# Designing a minibinder against a Burkholderiales aldolase

The target is an aldolase from Burkholderiales, or possibly one domain of it. The site is a largely helical surface near the C-terminal end of the chain, mixing aromatic, polar and charged side chains.

Target sequence: MRLGELSDAALRAALRDEGLIVATGPFRFRIRSRTEQVFRGLRRLYPEFEIFEQGFSDYAVRVDRVAGLRGHLRPQVAFQFDGFEPFKPLPANHAYALLEWGMNWSMSSHGHHYLLLHAAVLERNGHAIVLPGDPGAGKSTLTAALSLSGYRLLSDEMALIDRDTGLLMPLARPVGLKNKSIDIVRAYSKDAVLGEVAHDTHKGSVAHLRPPAASVRASDASARPAFIVFPRWEEGAELVLTPCAKSAAFMRTAQHAFNYELLGSTGYDLMADLIERCACHELRYSRLPDAIAMFDGLTR

Starting minibinder, 79 residues: MSKKVRLKLDLVELFLEIMETEKANGFKANDDYYRLRADLQQMRADVLNGVEQDDDDFAYFMELVFAFFRVMGRPTASQ

Backbone model:
């Protein structure tokens, strides 16, 4: 059953009472929330996701209002993981963004069945592209544009590397966009479906792009790593793609691993295998169409 | 030389280059610096002479290198 098949009443009841079990890649989240923001966000962004009325969940999470004096002046919400609150309360209108950040936190803190990289992953013609997440490099805008240009989205924030096969596992969740990227993506494609904008967050204005239905439905189809590309957006830059030495790529990619050292020799072997499977490059660009055309050529 | 062994060699050589660059840029080399450099030089020699590196031992060695690079102010894994 897909979330989009639930009536509004059934979805609200699941979120209020026993929790909605949502499959996101290999993980099942039990989500509870009485907030309208989470209801509207899931309705808009998760219609293609598989749900379960009963059974196990890997993570039980909640986003709900907090009690107290602030509820009269400015309502706040908190994220809970099994009763633990890893974040300070936020304004209630940030509830959906808080859910997405909390789900990322849950996986990065507990998902040690995989080598976990802060990276986007997209695939075309059997070739997966890994985009490690350097701050401010324009990765999420590029990820969104690729997903809207016929690439299969496997991950926006968290690449999952299977310990046994070294393949990339799908985790096609909504793509987080902030500030100018929201309007850039909206203008890039009329097919873009965005959630509500949360204003005045610690990241500025935040919205989420609904993942392509085909990517969500391919939730059990792994992908073969083929390219690691370190993007760097620079206003006015001509597109330049430069080979990157594999030792340098190893170090840079390991900087983005949540659990490399925790996995010991397994972490080293997985990272080394990933690097050896991939042609590694640095990309400098300014215009999305130029970058897309370059990736089309790599994945031909 | 296998691709796995080549990557180990390339990493060790990169680590030696980074240490030399930091020393040239003003890092005050102490006893720990020279011990690590000697260990890296020995590792390089072992790889070139065909001495196999146990993956657990190499992974542990990488942790020691990353810990020292944090002292020098270099980015490392799992920061």
């Amino acid at each position: 059953m897909r979330l989009g098949e639930l009536s509004d009443a059934a979805l609200r009841a699941a979120l209020r009472d026993e929790g909605l079990i949502v499959a996101t890649g290999p993980f099942r989240f039990r989500i509870r929330s009485r907030t309208e923001q989470v209801f509207r966000g899931l309705r808009r962004l998760y219609p293609e996701f598989e749900i379960f009325e009963q059974g196990f969940s890997d993570y039980a999470v909640r986003v709900d209002r907090v009690a107290g004096l602030r509820g009269h002046l400015r309502p706040q919400v908190a994220f809970q993981f099994d009763g633990f609150e890893p974040f300070k309360p936020l304004p209630a209108n940030h509830a959906y963004a808080l859910l997405e950040w909390g789900m990322n936190w849950s996986m990065s803190s507990h998902g040690h069945h995989y080598l976990l990289l802060h990276a986007a992953v997209l695939e075309r013609n059997g070739h997966a592209i890994v985009l490690p997440g350097d701050p401010g490099a324009g990765k999420s805008t590029l990820t969104a544009a690729l997903s809207l240009s016929g690439y299969r989205l496997l991950s926006d924030e968290m690449a999952l590397i299977d310990r046994d096969t070294g393949l990339l596992m799908p985790l096609a969740r909504p793509v987080g966009l902030k500030n100018k990227s929201i309007d850039i993506v909206r203008a890039y494609s009329k097919d873009a479906v965005l959630g509500e904008v949360a204003h005045d967050t610690h990241k500025g204005s935040v919205a989420h792009l609904r993942p392509p239905a085909a990517s969500v439905r391919a939730s059990d189809a792994s992908a073969r790593p083929a390219f690691i590309v370190f993007p760097r957006w620079e206003e006015g830059a001509e597109l330049v793609l430069t080979p990157c030495a594999k030792s340098a790529a190893f170090m840079r990619t390991a900087q983005h691993a949540f659990n490399y050292e925790l996995l010991g020799s397994t972490g080293y072997d997985l990272m080394a295998d990933l690097i050896e499977r991939c042609a590694c490059h640095e990309l400098r660009y300014s215009r999305l169409p130029d970058a897309i055309a370059m990736f089309d050529g790599l994945t031909r | 030389m296998s691709k796995k062994v080549r990557l180990k060699l390339d990493l060790v050589e990169l680590f030696l280059e980074i240490m030399e660059t930091e020393k040239a840029n003003g890092f005050k080399a102490n006893d720990d610096y020279y011990r690590l450099r000697a260990d890296l030089q020995q590792m390089r020699a072992d790889v070139l002479n065909g001495v196999e590196q146990d993956d657990d031992d190499f992974a542990y060695f990488m942790e020691l290198v990353f810990a020292f690079f944090r002292v020098m102010g270099r980015p490392t894994a799992s920061q």

Every structure and outcome here is computed, not measured. Each trial modifies the best binder so far, called the reference, and is compared with it. The starting design is the first reference, and it has no reliably predicted position on the target.

## Trial 1: Positions 11 and 14

The binder's first helix takes methionine in place of Leu11 and tryptophan in place of Leu14. Neither leucine has assignable contacts. The pair comes out behind in the prediction. The variant has no dependable placement either, and the two effects cannot be separated.

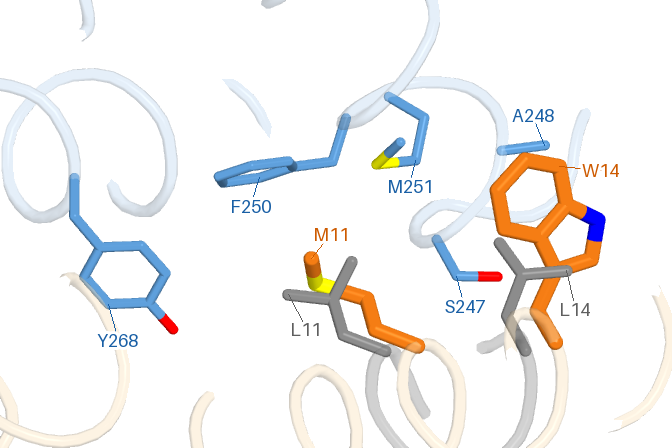
Methionine at 11 and tryptophan at 14 with target Ser247, Phe250 and Met251; old side chains are gray, new ones orange and target residues blue. Throughout, dashed lines are the polar contacts of just the one model drawn; a bond that most other predictions lack is treated as absent in the text.

## Trial 2: Positions 7 and 56

Lysine goes in place of Leu7 in the first helix, and glutamine in place of Asp56 in the third. Neither original has known partners. In the prediction, this variant comes out behind. Both substitutions make the binder more positive, but its placement stays uncertain and neither can be singled out.

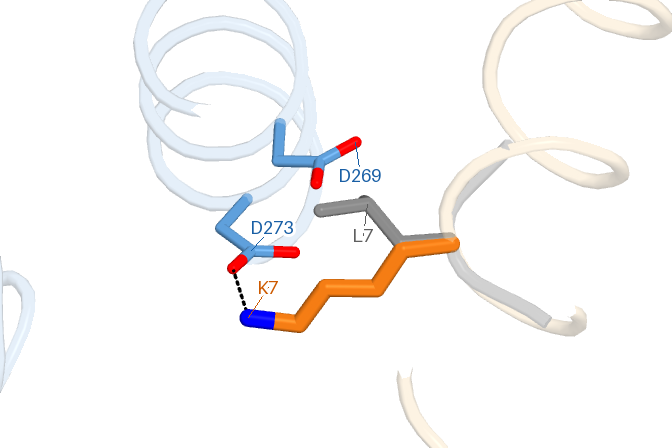
Lysine in place of Leu7, with target Asp269 and Asp273 and the old binder superposed on the new pose.

## Trial 3: Position 7

This trial puts isoleucine in place of Leu7, whose partners are undefined. The prediction leaves it behind the reference. No trustworthy interface appears, though isoleucine branches closer to the backbone and may suit the helix less well.

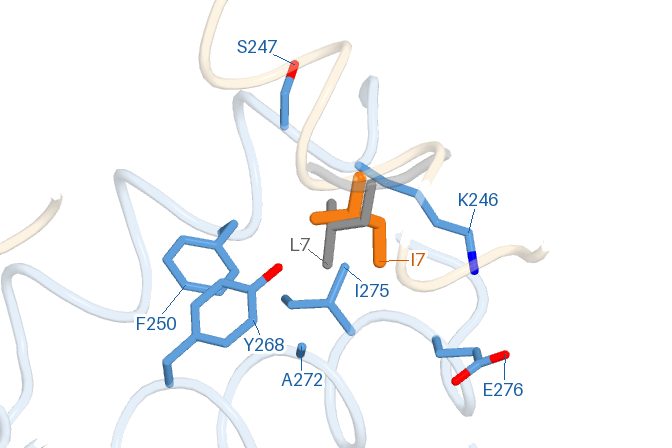
Isoleucine in place of Leu7, with target Lys246, Phe250 and Ala272.

## Trial 4: Position 78

The binder's C-terminal loop takes glycine in place of Ser78, which has no established contacts. The two designs come out about level in the prediction. Removing the side chain leaves the placement unresolved, and serine stays.

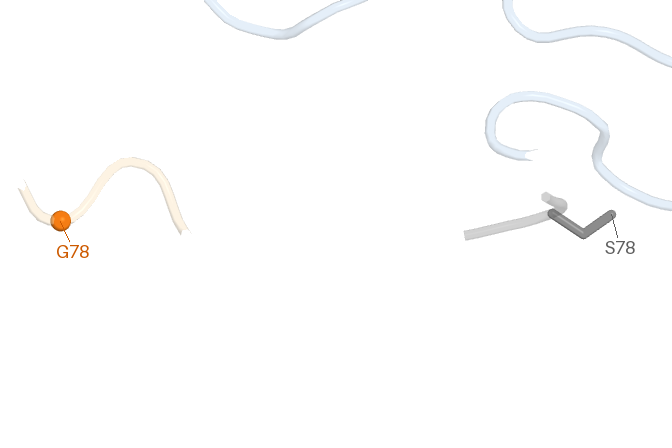
Glycine in place of Ser78, with the old binder superposed on the new pose and no target residue close enough to draw.

## Trial 5: Position 14

Serine goes in place of Leu14, a first-helix residue without defined partners. It comes out behind in the prediction. No contacts can be read, but a small polar residue gives up both nonpolar surface and helix propensity, and either loss could matter.

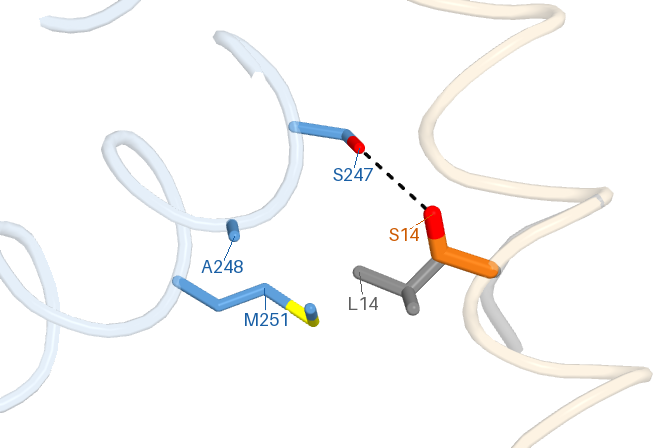
Serine in place of Leu14, with target Ser247, Ala248 and Met251.

## Trial 6: Position 18

One helical turn along, valine goes in place of Ile18, also without known contacts. The prediction is essentially unchanged. Valine is a similar side chain, one carbon smaller, and the binder remains unplaced. Isoleucine stays.

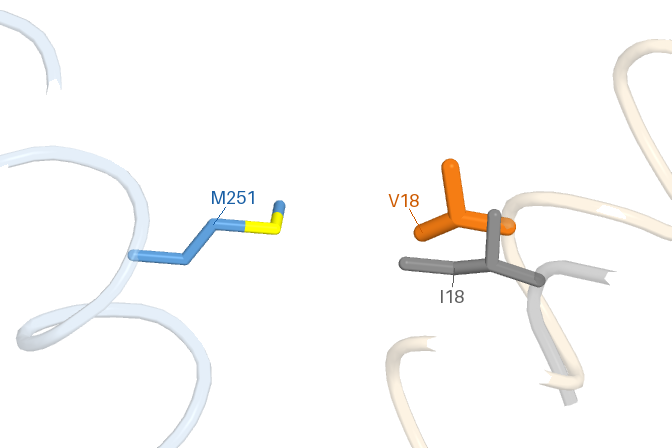
Valine in place of Ile18, with target Met251.

## Trial 7: Position 11

The first helix takes glutamate in place of Leu11, whose contacts are undetermined. This design comes out behind in the prediction. A charge may be unwelcome where a nonpolar side chain sat, though there is no credible complex in which to check.

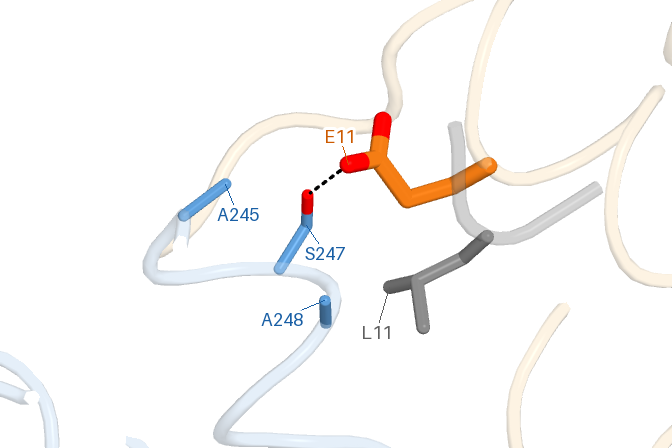
Glutamate in place of Leu11, with target Ala245, Ser247 and Ala248 and the old binder superposed on the new pose.

## Trial 8: Positions 58 and 78

Here the binder has tryptophan in place of Phe58 in the third helix and asparagine in place of Ser78 in the loop. Neither old residue has assignable partners. Together they come out far ahead in the prediction, and the variant becomes the reference.

There is now a readable interface. Trp58 rests against the target's Tyr268, while Asn78 makes no consistent contact. A larger aromatic surface could help seat the helix, but neither substitution is tested alone, so the credit belongs to the pair.

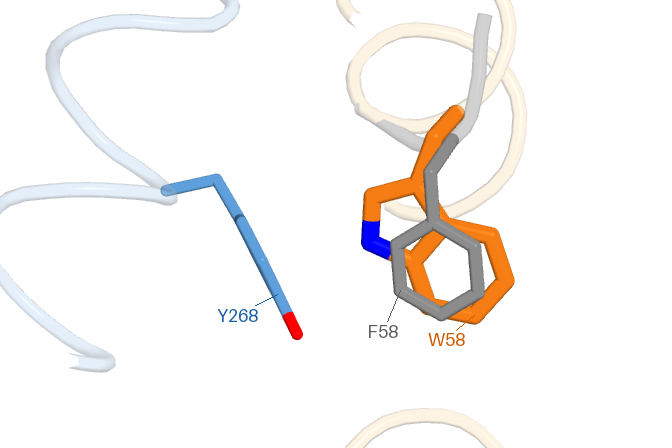
Tryptophan in place of Phe58, with target Tyr268.

## Trial 9: Position 44

The second helix takes glutamine in place of Arg44, which has no lasting contact with the target. The variant comes out ahead in the prediction, and Gln44 joins Trp58 and Asn78 in the reference. Glutamine makes no lasting contact either, so the interface does not explain the gain. An effect on the binder's own fold or charge is possible.

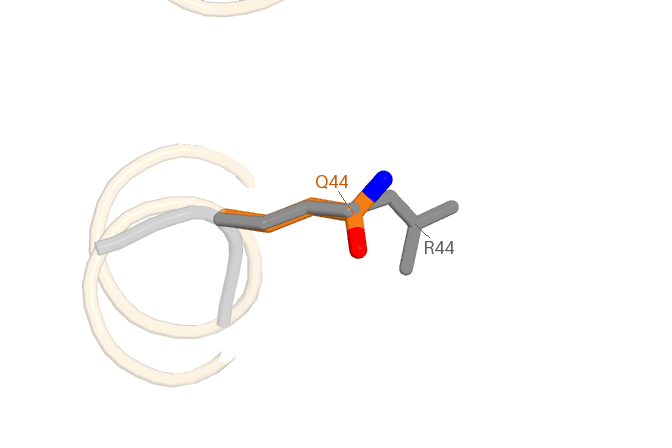
Glutamine in place of Arg44, with no target residue close enough to draw.

## Trial 10: Positions 7 and 11

Tryptophan goes in place of Leu7, and lysine in place of Leu11. In the reference, Leu7 lies against the target's Phe250 and Ala272, and Leu11 against its Ser247 and Phe250. The prediction puts the pair far behind, and the binder loses its defined placement. A bulky ring and a charge may both fit poorly around Phe250, though their shares are unknown.

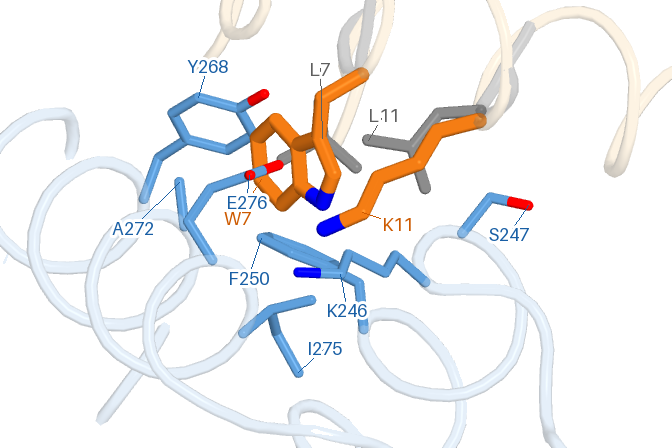
Tryptophan at 7 and lysine at 11, with target Ser247, Phe250 and Ala272 and the variant superposed on the earlier pose.

## Trial 11: Positions 7 and 56

The binder takes valine in place of Leu7 and glutamate in place of Asp56. The leucine touches the target's Phe250 and Ala272, and the aspartate hydrogen-bonds to its Ser265. This combination comes out far behind in the prediction, with no reliable placement. Valine may fall short of the nonpolar patch, or the longer acid may misplace the hydrogen bond, or both.

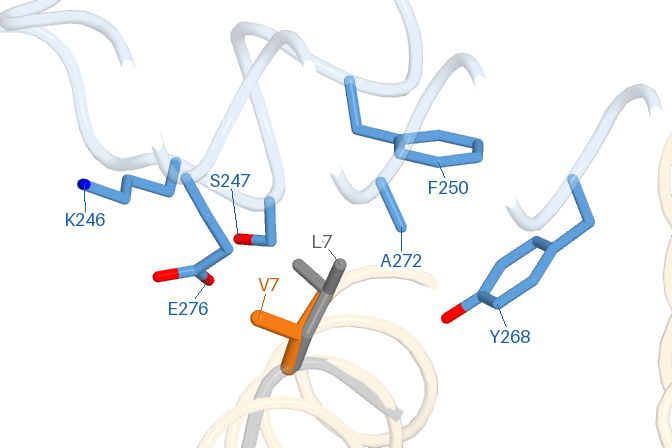
Valine in place of Leu7, with target Phe250 and Ala272 and the variant superposed on the earlier pose.

## Trial 12: Position 11

Valine goes in place of Leu11, which sits against the target's Ser247 and Phe250. In the prediction it comes out far behind.

Valine keeps both partners, but the binder shifts. Its Lys4 gains a backbone hydrogen bond with the target's Tyr268 and salt bridges to Asp269 and Asp273. Meanwhile the binder's Asp56 and Ala59 lose the target's Ser265, and its Met62 loses Tyr268. The shorter, β-branched side chain probably reseats the first helix at the expense of the third.

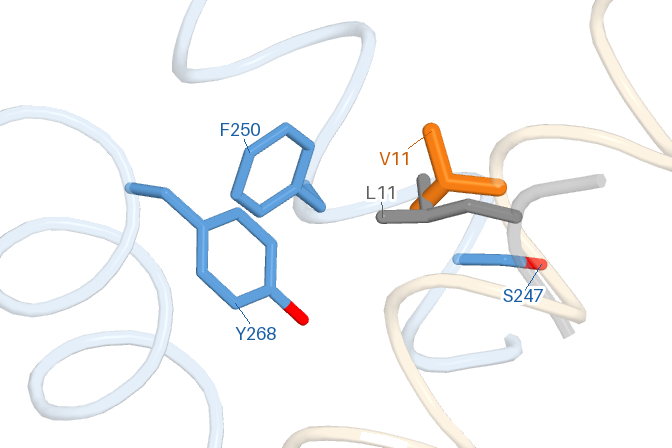
Valine in place of Leu11, with target Ser247, Phe250 and Tyr268.

## Trial 13: Position 11

This trial puts threonine in place of Leu11, the neighbor of the target's Ser247 and Phe250. Threonine comes out far behind in the prediction, and no dependable complex remains. It adds polarity to a valine-like shape. Since every replacement tried here trails, including methionine in a pair, leucine's shape seems to matter along with its hydrophobicity.

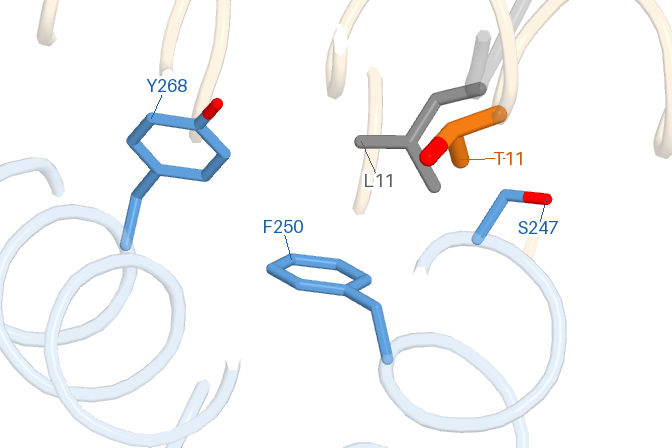
Threonine in place of Leu11, with target Ser247, Phe250 and Tyr268.

## Trial 14: Position 8

The first helix takes glutamate in place of Lys8, which only grazes the target's Tyr268. The charge reversal comes out far behind in the prediction, and the placement becomes uncertain. So light a contact hardly explains this. Repulsion from acidic target residues such as Asp269 is one possibility.

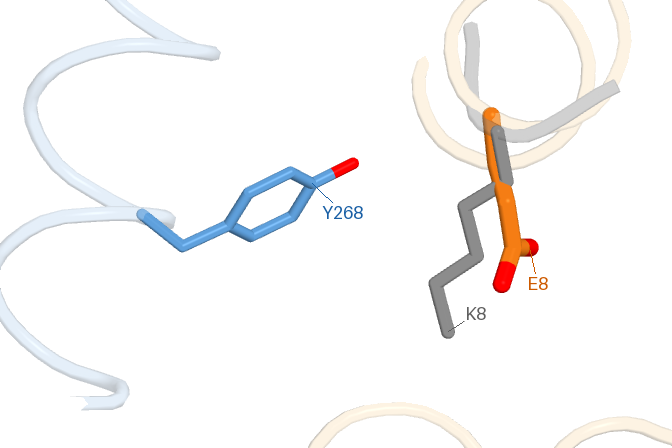
Glutamate in place of Lys8, with target Tyr268.

## Trial 15: Position 14

Asparagine goes in place of Leu14, which nestles against the target's Ser247, Ala248 and Met251. The prediction places it far behind, without a trustworthy binding position. Like serine earlier, asparagine is polar and a poorer helix former, so it probably serves this largely nonpolar patch less well.

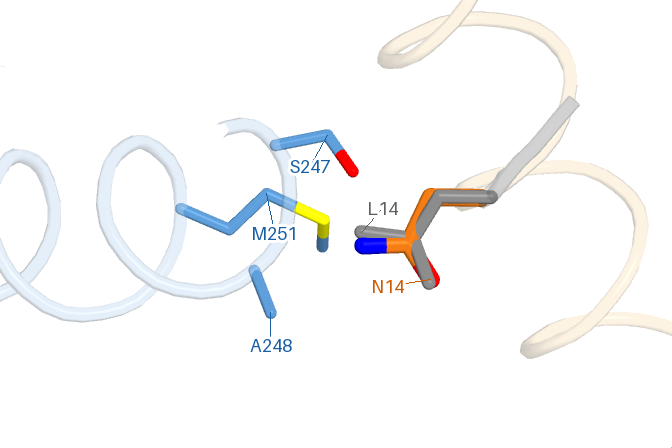
Asparagine in place of Leu14, with target Ser247, Ala248 and Met251.

## Trial 16: Position 58

The third helix takes tyrosine in place of Trp58, which rests on the target's Tyr268. Tyrosine comes out far ahead in the prediction, and the variant becomes the reference.

Tyr58 touches the target's Ser265 as well as Tyr268, and the binder shifts. Its Lys4 now lies against Tyr268, forms a backbone hydrogen bond with it, and makes a salt bridge to the target's Asp269. The binder's Asp55 no longer sits close to that like-charged aspartate. Its Asp56 gives up the hydrogen bond to Ser265, and its Glu63 leaves the target's Glu261.

The narrower ring probably lets the helices settle with better charge pairing. Lys4 gains similar contacts with valine at 11, however, so those alone do not ensure a better design.

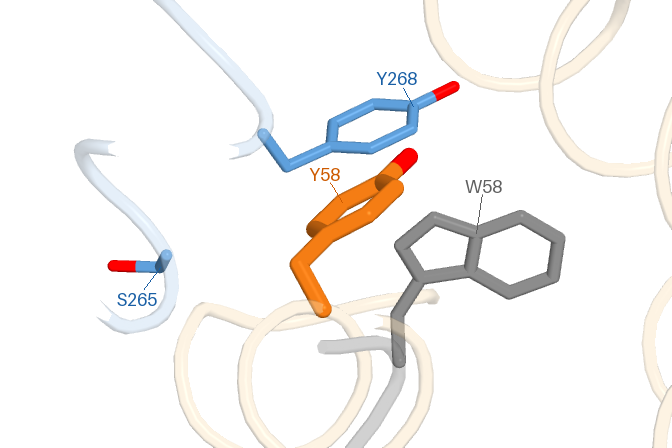
Tyrosine in place of Trp58, with target Ser265 and Tyr268.

## The resulting design

The best design is that of trial 16, carrying Gln44, Tyr58 and Asn78. It comes out far ahead of the start in the prediction, with a confidently modelled interface.

Final sequence: MSKKVRLKLDLVELFLEIMETEKANGFKANDDYYRLRADLQQMQADVLNGVEQDDDDYAYFMELVFAFFRVMGRPTANQ

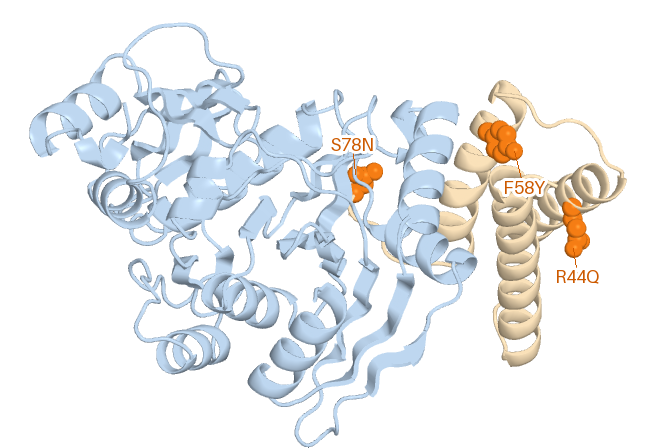
The whole complex, with the target pale blue, the binder pale orange and side chains that differ from the start as orange spheres.

## What this target wants

The predictions favor a nonpolar stripe along the binder's first helix, with leucines at 7, 11 and 14 covering the target's Ser247, Phe250, Met251 and Ala272. The binder's Phe15 and Ile18 add to the contact with Met251. Lysines suit positions 4 and 8, beside the target's Tyr268, with Lys4 reaching its Asp269.

On the third helix, the predictions prefer tyrosine to tryptophan at 58, where it joins Phe61 and Met62 around the target's Tyr268. The binder's Phe66 meets the target's Tyr260 and Glu261, and its Phe69 meets Met251, Ala254 and Gln255. In the loop, the binder's Pro75 and Ala77 hydrogen-bond to the target's Gln255, and its Asn78 to the backbone of Phe258. These third-helix neighbors and loop contacts are modelled but not individually tested. Away from the interface, glutamine is favored over arginine at 44.

The predictions argue against β-branched residues at 7 and 11, polar ones at 11 and 14, and an acid at 8. Tryptophan at 7 or 14 also looks unpromising, though it appears only in paired substitutions.